Variants of a minibinder against dihydrofolate reductase

A helical tryptophan, with two tyrosines next in the chain, marked the site on dihydrofolate reductase where this 94-residue minibinder was modelled. Every structure and outcome described here came from computation, and none was checked by experiment.

Target sequence: MIQLVFAHARNEFGSHDGMPWPRITQDFKNFKARTLGTTLVMGAKTFQSLRAPLPDRKHIVVSDNTRPLPKCKNGSLADYYVSPDNLEEELELWKNSEQHYSVIGGVALLKQAIPYASRIIHTDISYDRMQGTEVTQTLDEEFINDIWYYGEQVERHWYRIDETTSITENVLINNELTPWILN

Starting binder: MPIKLSDETFKKLVTRLKEEGFQVVYYGEDLNAEEAFKKAGPFVIFFLRYPSPDGNYKDVGVFLQRDGEYYLKLYKDKHEELKEKTDKLLKEVQ

Co-folded model of the target and the binder:
């Protein structure tokens, strides 16, 4: 079973340690709660942005096998590496597995994984952009609204963080009658 | 199944929903029809909810914009009586 787990602020996207918005403890708590008991799947840049592997979860990194294996900032390797050429086959296997997989980014991997996901957990972040840092990845306009158009929301959790910052954790499912995207 | 709304239907429906005690919420802020119409766009999801006496909320559905068009999507298995009221109001303004 595959789920997507990510956060965004409008079109801004950020990985666990590479977010453009200020650190939000509640988002990290929610991310941990949603990904415990799953294997994390991520791109090379996302893994390299981590200080260390995230505790108590296996890491699968999608990486070109013609390059040195990506490492966390502390030098740790992932548990498994998958080449981009094999990724579609692996996604099909993970989709049909009794094991649970969380695809966490970046944007290109989320786009490639979305047809295989049964659940999408996305955190919608509102913050004062003047408090933010450089945006390095962006979502296409239709990405979020397609998820909502085709998906069924089953949970919504809103948190006020401070006067200018709030987050909404949304859980959407695909009910097999409506695809997440049309192609 | 999302229901497509014209610009006028969206504004009228939000107005009628708010008159009937519903809220149309963006990042915790309850909006009127004019505010919602002005804020709508890509990456914007409005939550349609109804306040409960206990200070909680009943989530009824969402409004979204896709390809410049407005849509209402009602939650599948939640608050059937409120969904029926929303659908009735929609039929009155279409």
């Amino acid at each position: 079973m595959i789920q997507l787990v990510f956060a965004h602020a409008r079109n801004e996207f950020g990985s666990h340690d590479g977010m453009p918005w200020p650190r939000i403890t509640q988002d990290f708590k929610n991310f941990k709660a949603r990904t415990l008991g799953t294997t994390l799947v991520m791109g090379a840049k996302t893994f390299q942005s981590l200080r260390a592997p995230l505790p108590d979860r296996k890491h699968i990194v999608v990486s070109d096998n013609t390059r040195p294996l990506p490492k966390c900032k502390n030098g740790s390797l992932a548990d498994y590496y998958v080449s981009p050429d094999n990724l579609e086959e692996e996604l099909e296997l993970w989709k049909n597995s009794e094991q649970h997989y969380s695809v966490i980014g970046g944007v290109a991997l989320l786009k490639q994984a979305i047809p295989y996901a049964s659940r999408i957990i996305h955190t919608d972040i509102s913050y004062d952009r003047m408090q933010g840092t450089e945006v390095t990845q962006t979502l296409d306009e239709e990405f979020i609204n397609d998820i909502w158009y085709y998906g069924e929301q089953v949970e919504r959790h809103w948190y006020r963080i401070d006067e200018t910052t709030s987050i909404t954790e949304n859980v959407l499912i695909n009910n097999e009658l409506t695809p997440w995207i049309l192609n | 199944m999302p229901i497509k709304l014209s610009d006028e239907t969206f504004k009228k429906l939000v107005t009628r929903l708010k008159e009937e005690g519903f809220q149309v919420v963006y990042y915790g802020e309850d909006l009127n029809a004019e505010e919602a119409f002005k804020k709508a766009g890509p990456f914007v999801i409005f939550f349609l909810r109804y306040p409960s006496p206990d200070g909680n909320y009943k989530d009824v559905g969402v409004f979204l914009q896709r390809d410049g068009e407005y849509y209402l999507k009602l939650y599948k298995d939640k608050h059937e009586e409120l969904k029926e009221k929303t659908d009735k109001l929609l039929k009155e303004v279409q």

The binder laid its strands across the target's Trp148 and Tyr149, while its loops reached toward Asp124, Glu141 and Gln153. Each candidate carried mutations in the template, meaning the best binder so far, and was judged against it.

1. Mutating tyrosine 75 to histidine gave a far poorer predicted binder. The loop tyrosine had lain against the target's Gln153 and hydrogen bonded to it. The shorter histidine may have been unable to do the same, but the candidate had no reliable pose to inspect.

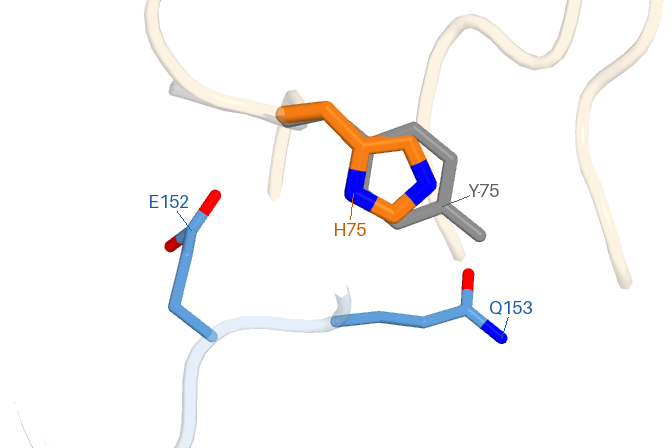
Tyrosine 75 (gray) to histidine (orange), overlaid on the template's pose, with target Glu152 and Gln153 in blue. In every panel, a dashed line is a polar contact in that particular model; a bond that most other predictions lack is treated as absent in the text.

2. Isoleucine 45 to glutamine scored above the template and was carried forward. The loop isoleucine had simply rested on the target's Trp148; glutamine kept that contact and added a hydrogen bond. An amide can accept a bond from an indole NH, which plausibly explained the gain. The binder's Leu64 also reached Trp148, although some packing elsewhere was lost.

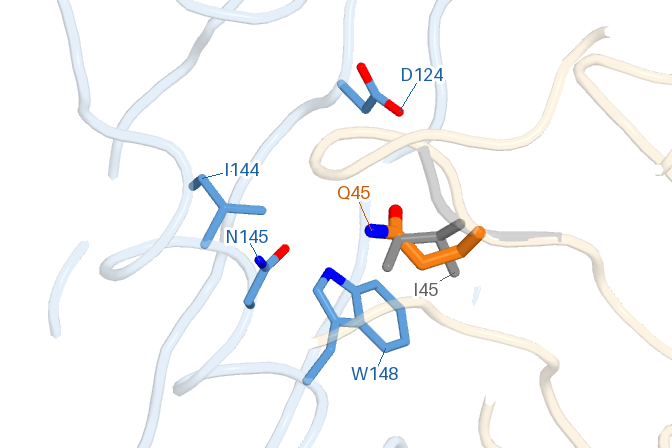
Isoleucine 45 to glutamine, with target Asp124, Ile144, Asn145 and Trp148.

3. Tyrosine 27 to asparagine was predicted to destabilize the complex severely. This loop tyrosine had hydrogen bonded to the target's Asp124 and leaned on both it and Ser126. The candidate could not be placed with confidence, suggesting that this template relied on those contacts.

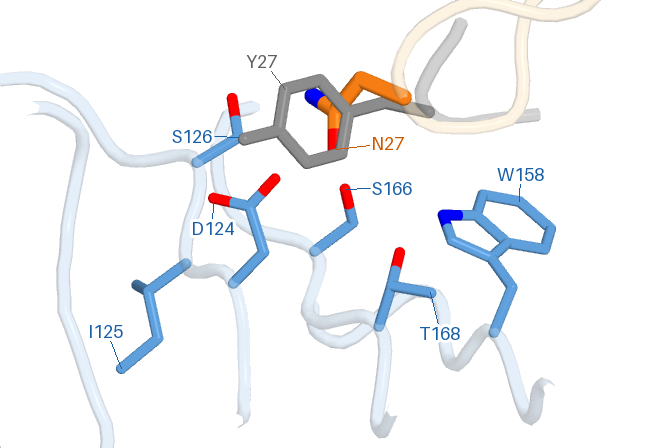
Tyrosine 27 to asparagine, overlaid near target Asp124, Ser126 and Ser166.

4. With tyrosine 71 changed to asparagine, the candidate scored far below the template. From the fifth strand, the tyrosine had packed against the target's Tyr149. A small polar amide was probably a poor substitute for the ring, and no dependable pose emerged.

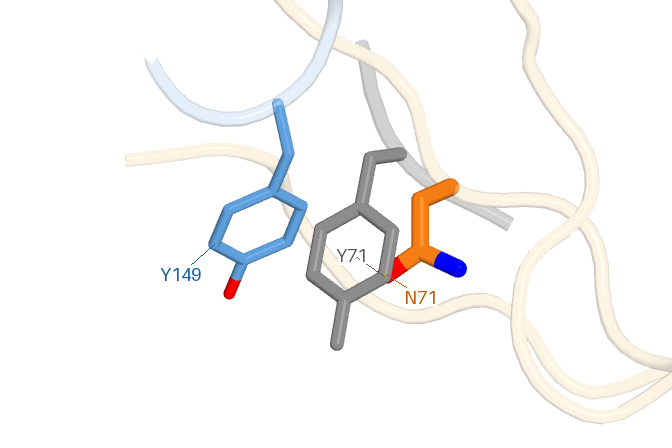
Tyrosine 71 to asparagine, beside target Tyr149.

5. Proline 42 to histidine made a much poorer predicted binder. The proline had sat against the target's Glu141, and the candidate's placement was uncertain. Because proline restricts the backbone, it may have held this loop in a shape that fitted the target.

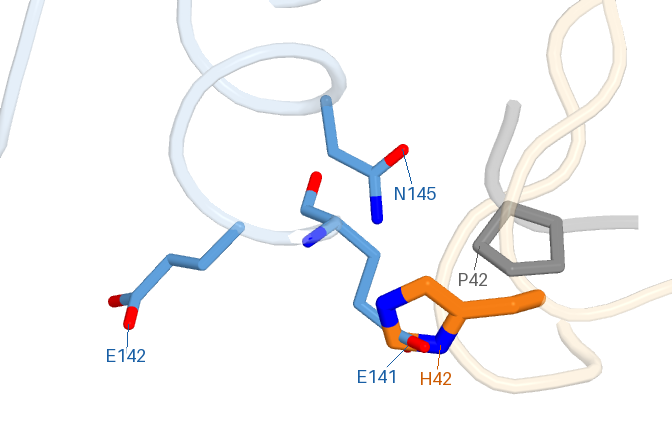
Proline 42 to histidine, overlaid near target Glu141, Glu142 and Asn145.

6. Tyrosine 27 to methionine and arginine 66 to leucine together scored far below the template. Arg66, on the fourth strand, had formed a salt bridge with the target's Asp146 and a hydrogen bond with Tyr150, while Tyr27 had bonded to the target's Asp124. Neither hydrophobic replacement offered that chemistry. No credible pose remained, and the loss could not be divided between the mutations.

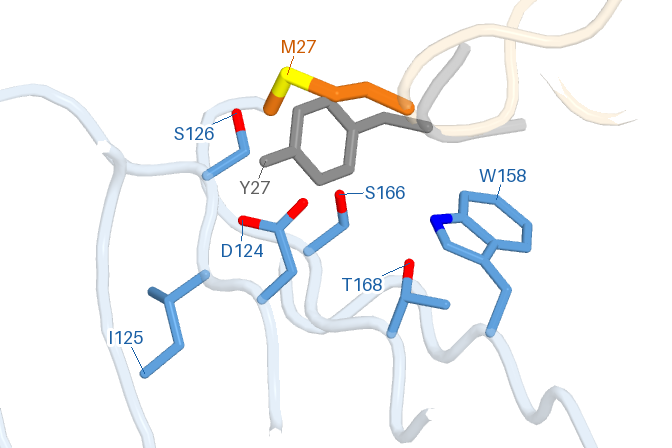
Tyrosine 27 to methionine, overlaid near target Asp124, Ile125 and Ser126.

7. Arginine 49 to leucine was predicted to stabilize the complex, and it joined Gln45 in the template. The third-strand arginine had made no lasting contact, and in the starting design it had stood near the target's Arg156, another positive charge. Leucine packed against Arg156, probably exchanging repulsion for a nonpolar contact. The binder's Phe47 also regained its contact with the target's Thr168.

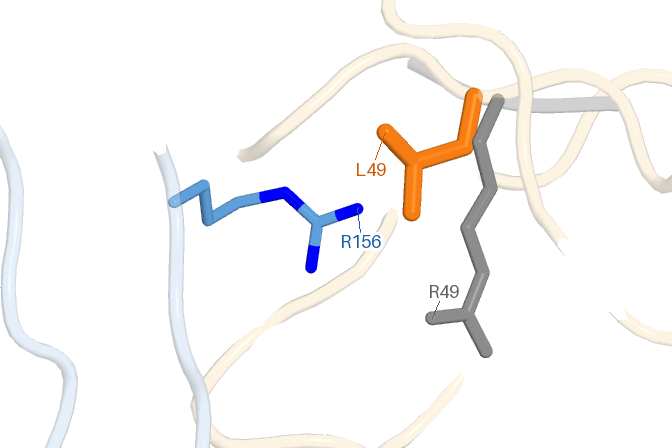
Arginine 49 to leucine, beside target Arg156.

8. Combining tyrosine 57 to phenylalanine with tyrosine 71 to glutamate produced a far poorer predicted binder, with no trustworthy pose. Tyr57, on the fourth strand, had only grazed the target's Arg156, whereas Tyr71 had rested on the target's Tyr149. Candidate 4 made the glutamate the likelier cause, though neither mutation was tried alone.

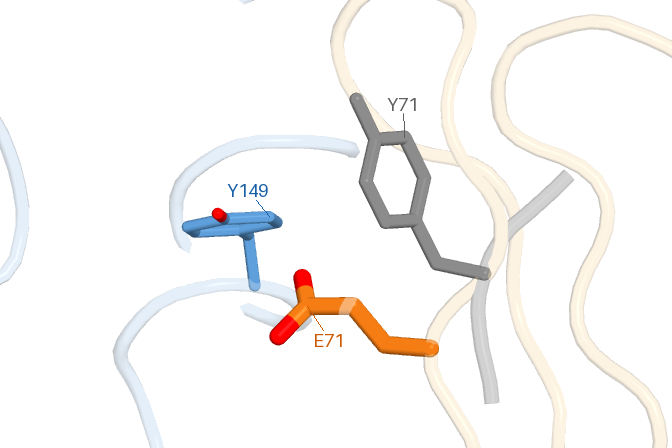
Tyrosine 71 to glutamate, overlaid beside target Tyr149.

9. Tyrosine 27 to asparagine, now alongside Leu49, scored far below the template. The binder adopted a different pose, in which Asn27 touched the target's Pro68 and Leu69 and hydrogen bonded to the latter's backbone. Losing the tyrosine's hold on the target's Asp124 and Ser126 apparently let this binder settle elsewhere.

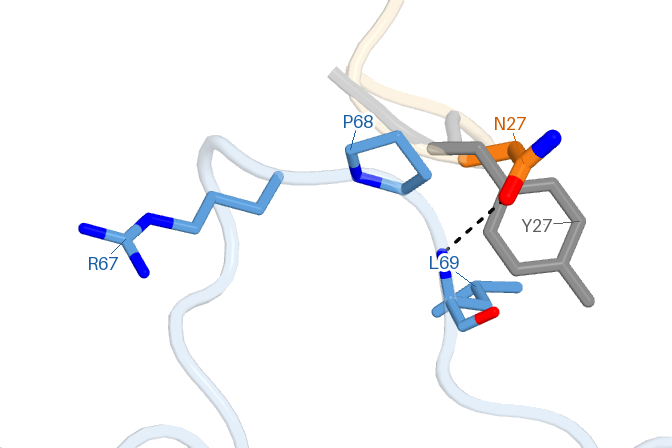
Tyrosine 27 to asparagine, with the template laid onto the candidate's pose near target Arg67, Pro68 and Leu69.

10. Changing tyrosine 71 to methionine was predicted to destabilize the complex greatly, and it left the pose unresolved. Methionine is hydrophobic but flexible and has no flat face. Taken with the asparagine result, this suggested that the target's Tyr149 favored an aromatic partner here.

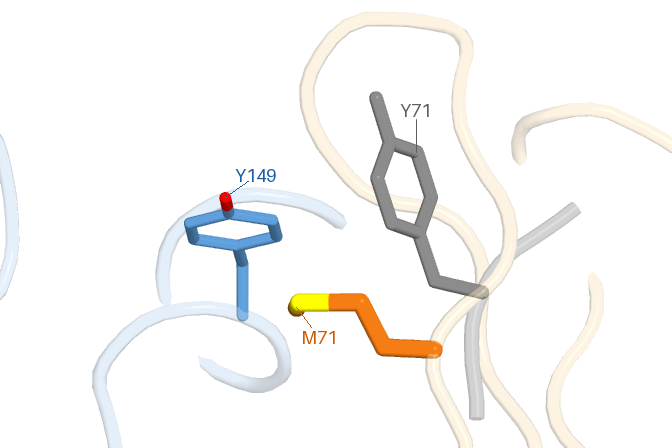
Tyrosine 71 to methionine, overlaid beside target Tyr149.

11. Phenylalanine 47 to valine scored far below the template. From the third strand, the ring had spanned the target's Trp148, Arg156 and Thr168, linking helix and sheet. Valine suits a strand but was presumably too short to fill that space, and no convincing pose was found.

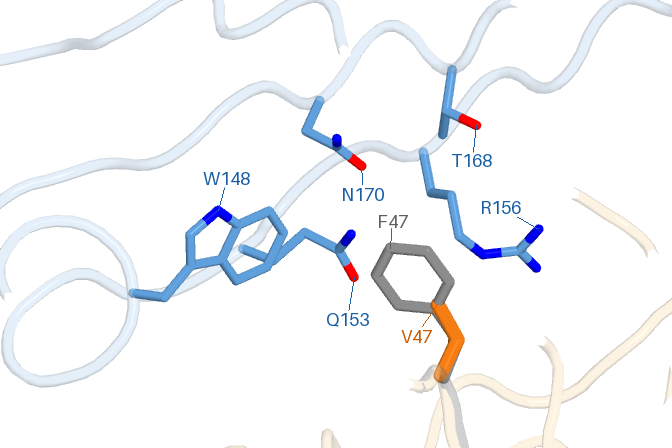
Phenylalanine 47 to valine, overlaid among target Trp148, Arg156 and Thr168.

12. Proline 42 to tryptophan yielded a much poorer predicted binder. Where proline had touched only the target's Glu141, tryptophan also reached Arg10, Asn11, Asp140 and Ile144. That surface had already been covered by the binder's Phe43, which now lost Asn11 and Asp140, while the binder's Val62 came off the target's Trp148. The large ring seemed to compete with its neighbor, and, as with histidine, proline's backbone restraint was gone.

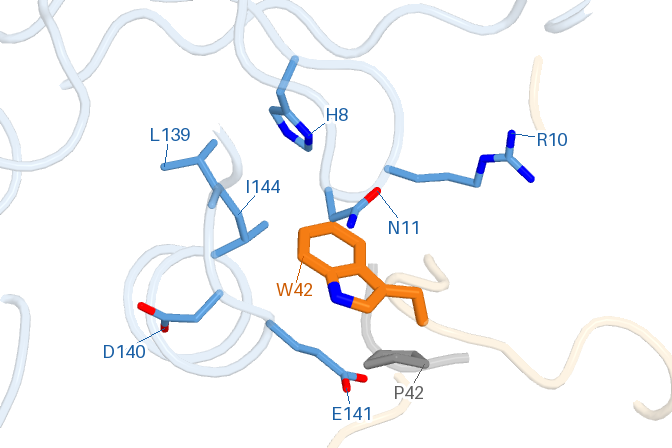
Proline 42 to tryptophan, with target Arg10, Asn11, Asp140, Glu141 and Ile144.

13. Arginine 66 to histidine was predicted to be strongly destabilizing. Besides bonding to the target's Asp146 and Tyr150, arginine had stretched along Asn145 and Tyr149. Histidine, shorter and mostly neutral, kept no consistent contact. The pose shifted, and the binder's Lys76 lost its backbone hydrogen bond to the target's Glu152.

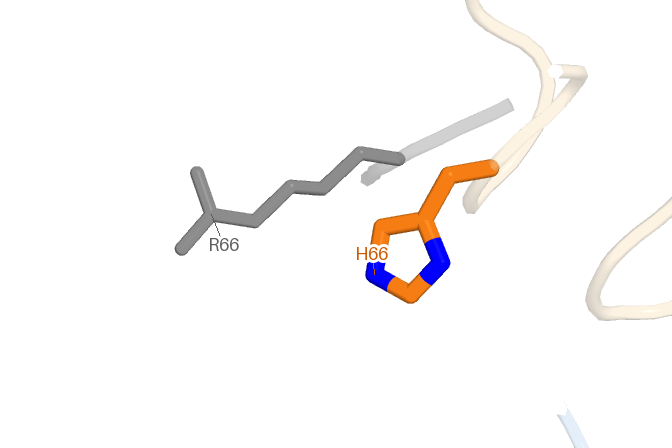
Arginine 66 to histidine, with the template laid onto the candidate's pose.

14. The candidate carrying arginine 66 to tyrosine scored far below the template and could not be reliably positioned. Tyrosine offered bulk and a hydrogen-bonding group, but no positive charge for the target's Asp146, which pointed to the value of the salt bridge.

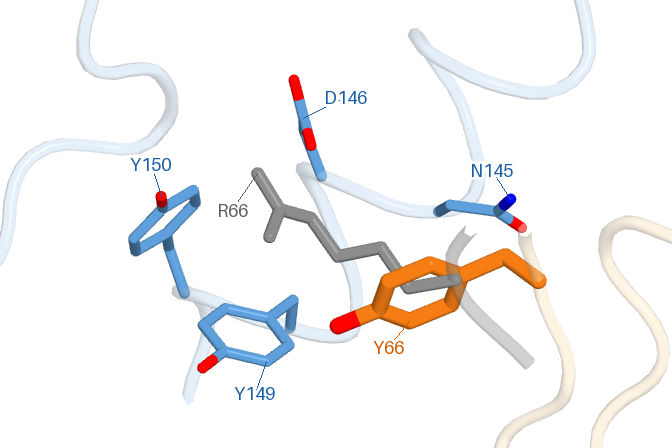
Arginine 66 to tyrosine, overlaid near target Asn145, Asp146, Tyr149 and Tyr150.

15. Arginine 66 to asparagine gave a far poorer predicted binder whose pose was uncertain. The amide was polar but lacked both length and charge. Every replacement tried here was consistent with the target's Asp146 and Tyr150 favoring a long, positively charged donor.

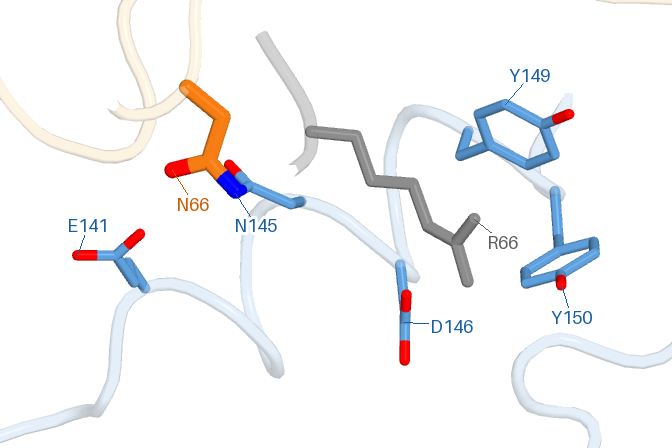
Arginine 66 to asparagine, overlaid near target Asp146, Tyr149 and Tyr150.

16. Glutamine 65 to alanine scored far below the template. The fourth-strand glutamine had only brushed the target's Asn145, and alanine bonded to that residue through its backbone. The pose moved, however, taking the binder's Tyr27 off the target's Ser126, breaking its bond to Asp124, and separating the binder's Pro42 from the target's Glu141. The local contacts did not explain so large an effect.

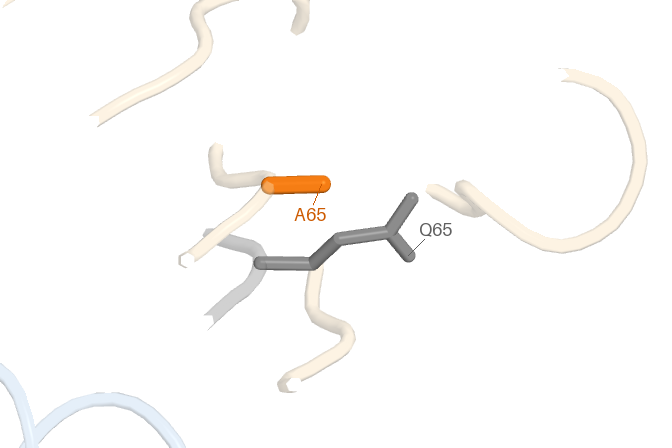
Glutamine 65 to alanine, in close-up.

17. Leucine 64 to phenylalanine made a better predicted binder and was kept, along with Gln45 and Leu49. At this fourth-strand position, both side chains packed against the target's Trp148 and Tyr149. Since the partners were unchanged, the gain may have come from a broader ring fitting the two aromatics more fully.

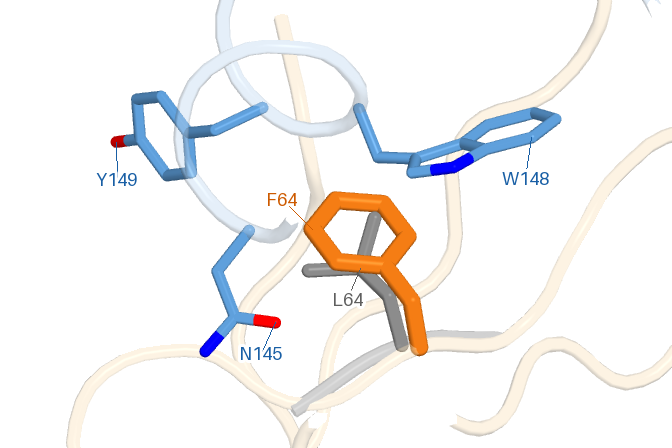
Leucine 64 to phenylalanine, with target Asn145, Trp148 and Tyr149.

18. Tyrosine 27 to asparagine, paired with tyrosine 75 to asparagine, scored above the template, and both were retained. Asn27 hydrogen bonded to the target's Ser126 and Ser166 in place of Asp124. Asn75 gave up the bond to the target's Gln153 and only skimmed it and Glu152. The binder's Phe47 now reached Gln153, while its Lys73 lost a bond to the target's Trp148 backbone. Asn27 alone had fared badly twice, as had histidine at 75, so context evidently mattered. Phe64, Asn75 or both may have made the serine bonds accessible, but no candidate separated these effects.

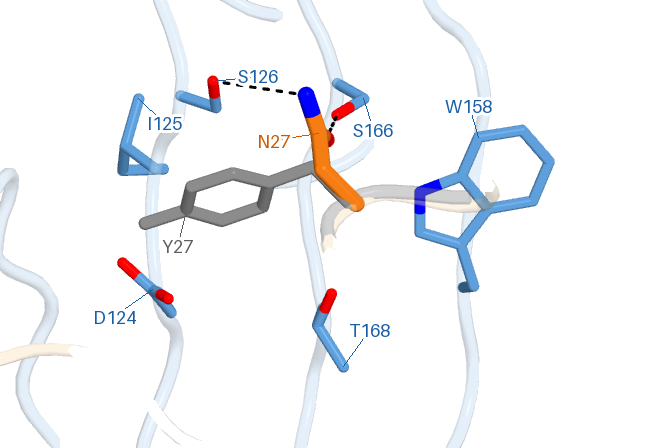
Tyrosine 27 to asparagine, with target Asp124, Ser126 and Ser166.

Candidate 18 was the best overall and scored far above the starting design. It carried Asn27, Gln45, Leu49, Phe64 and Asn75, and its interface was predicted with confidence.

Final binder: MPIKLSDETFKKLVTRLKEEGFQVVYNGEDLNAEEAFKKAGPFVQFFLLYPSPDGNYKDVGVFFQRDGEYYLKLNKDKHEELKEKTDKLLKEVQ

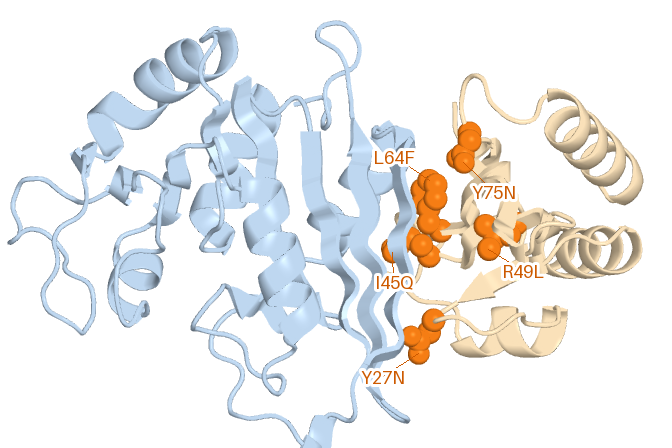
The final complex, with the target pale blue, the binder pale orange and side chains that differ from the start as orange spheres.

The predictions favored a binder that covered the target's Trp148 and Tyr149 with aromatic rings at positions 47, 64 and 71. Glutamine was preferred to isoleucine at 45, although only its packing on Trp148 persisted in the final model. The target's Asp146 and Tyr150 were best served by arginine at 66, and its Arg156 by a nonpolar residue at 49 alongside the salt bridge from the binder's Asp59. In the binder's loops, the models favored proline at 42 next to Phe43, and a hydrogen-bonding side chain at 27.

The predictions argued against removing the rings at 47 or 71, replacing Arg66, putting a positive charge at 49, enlarging residue 42 or trimming Gln65 to alanine. Asparagines at 27 and 75 were favored only as a pair, in a binder that already had Phe64.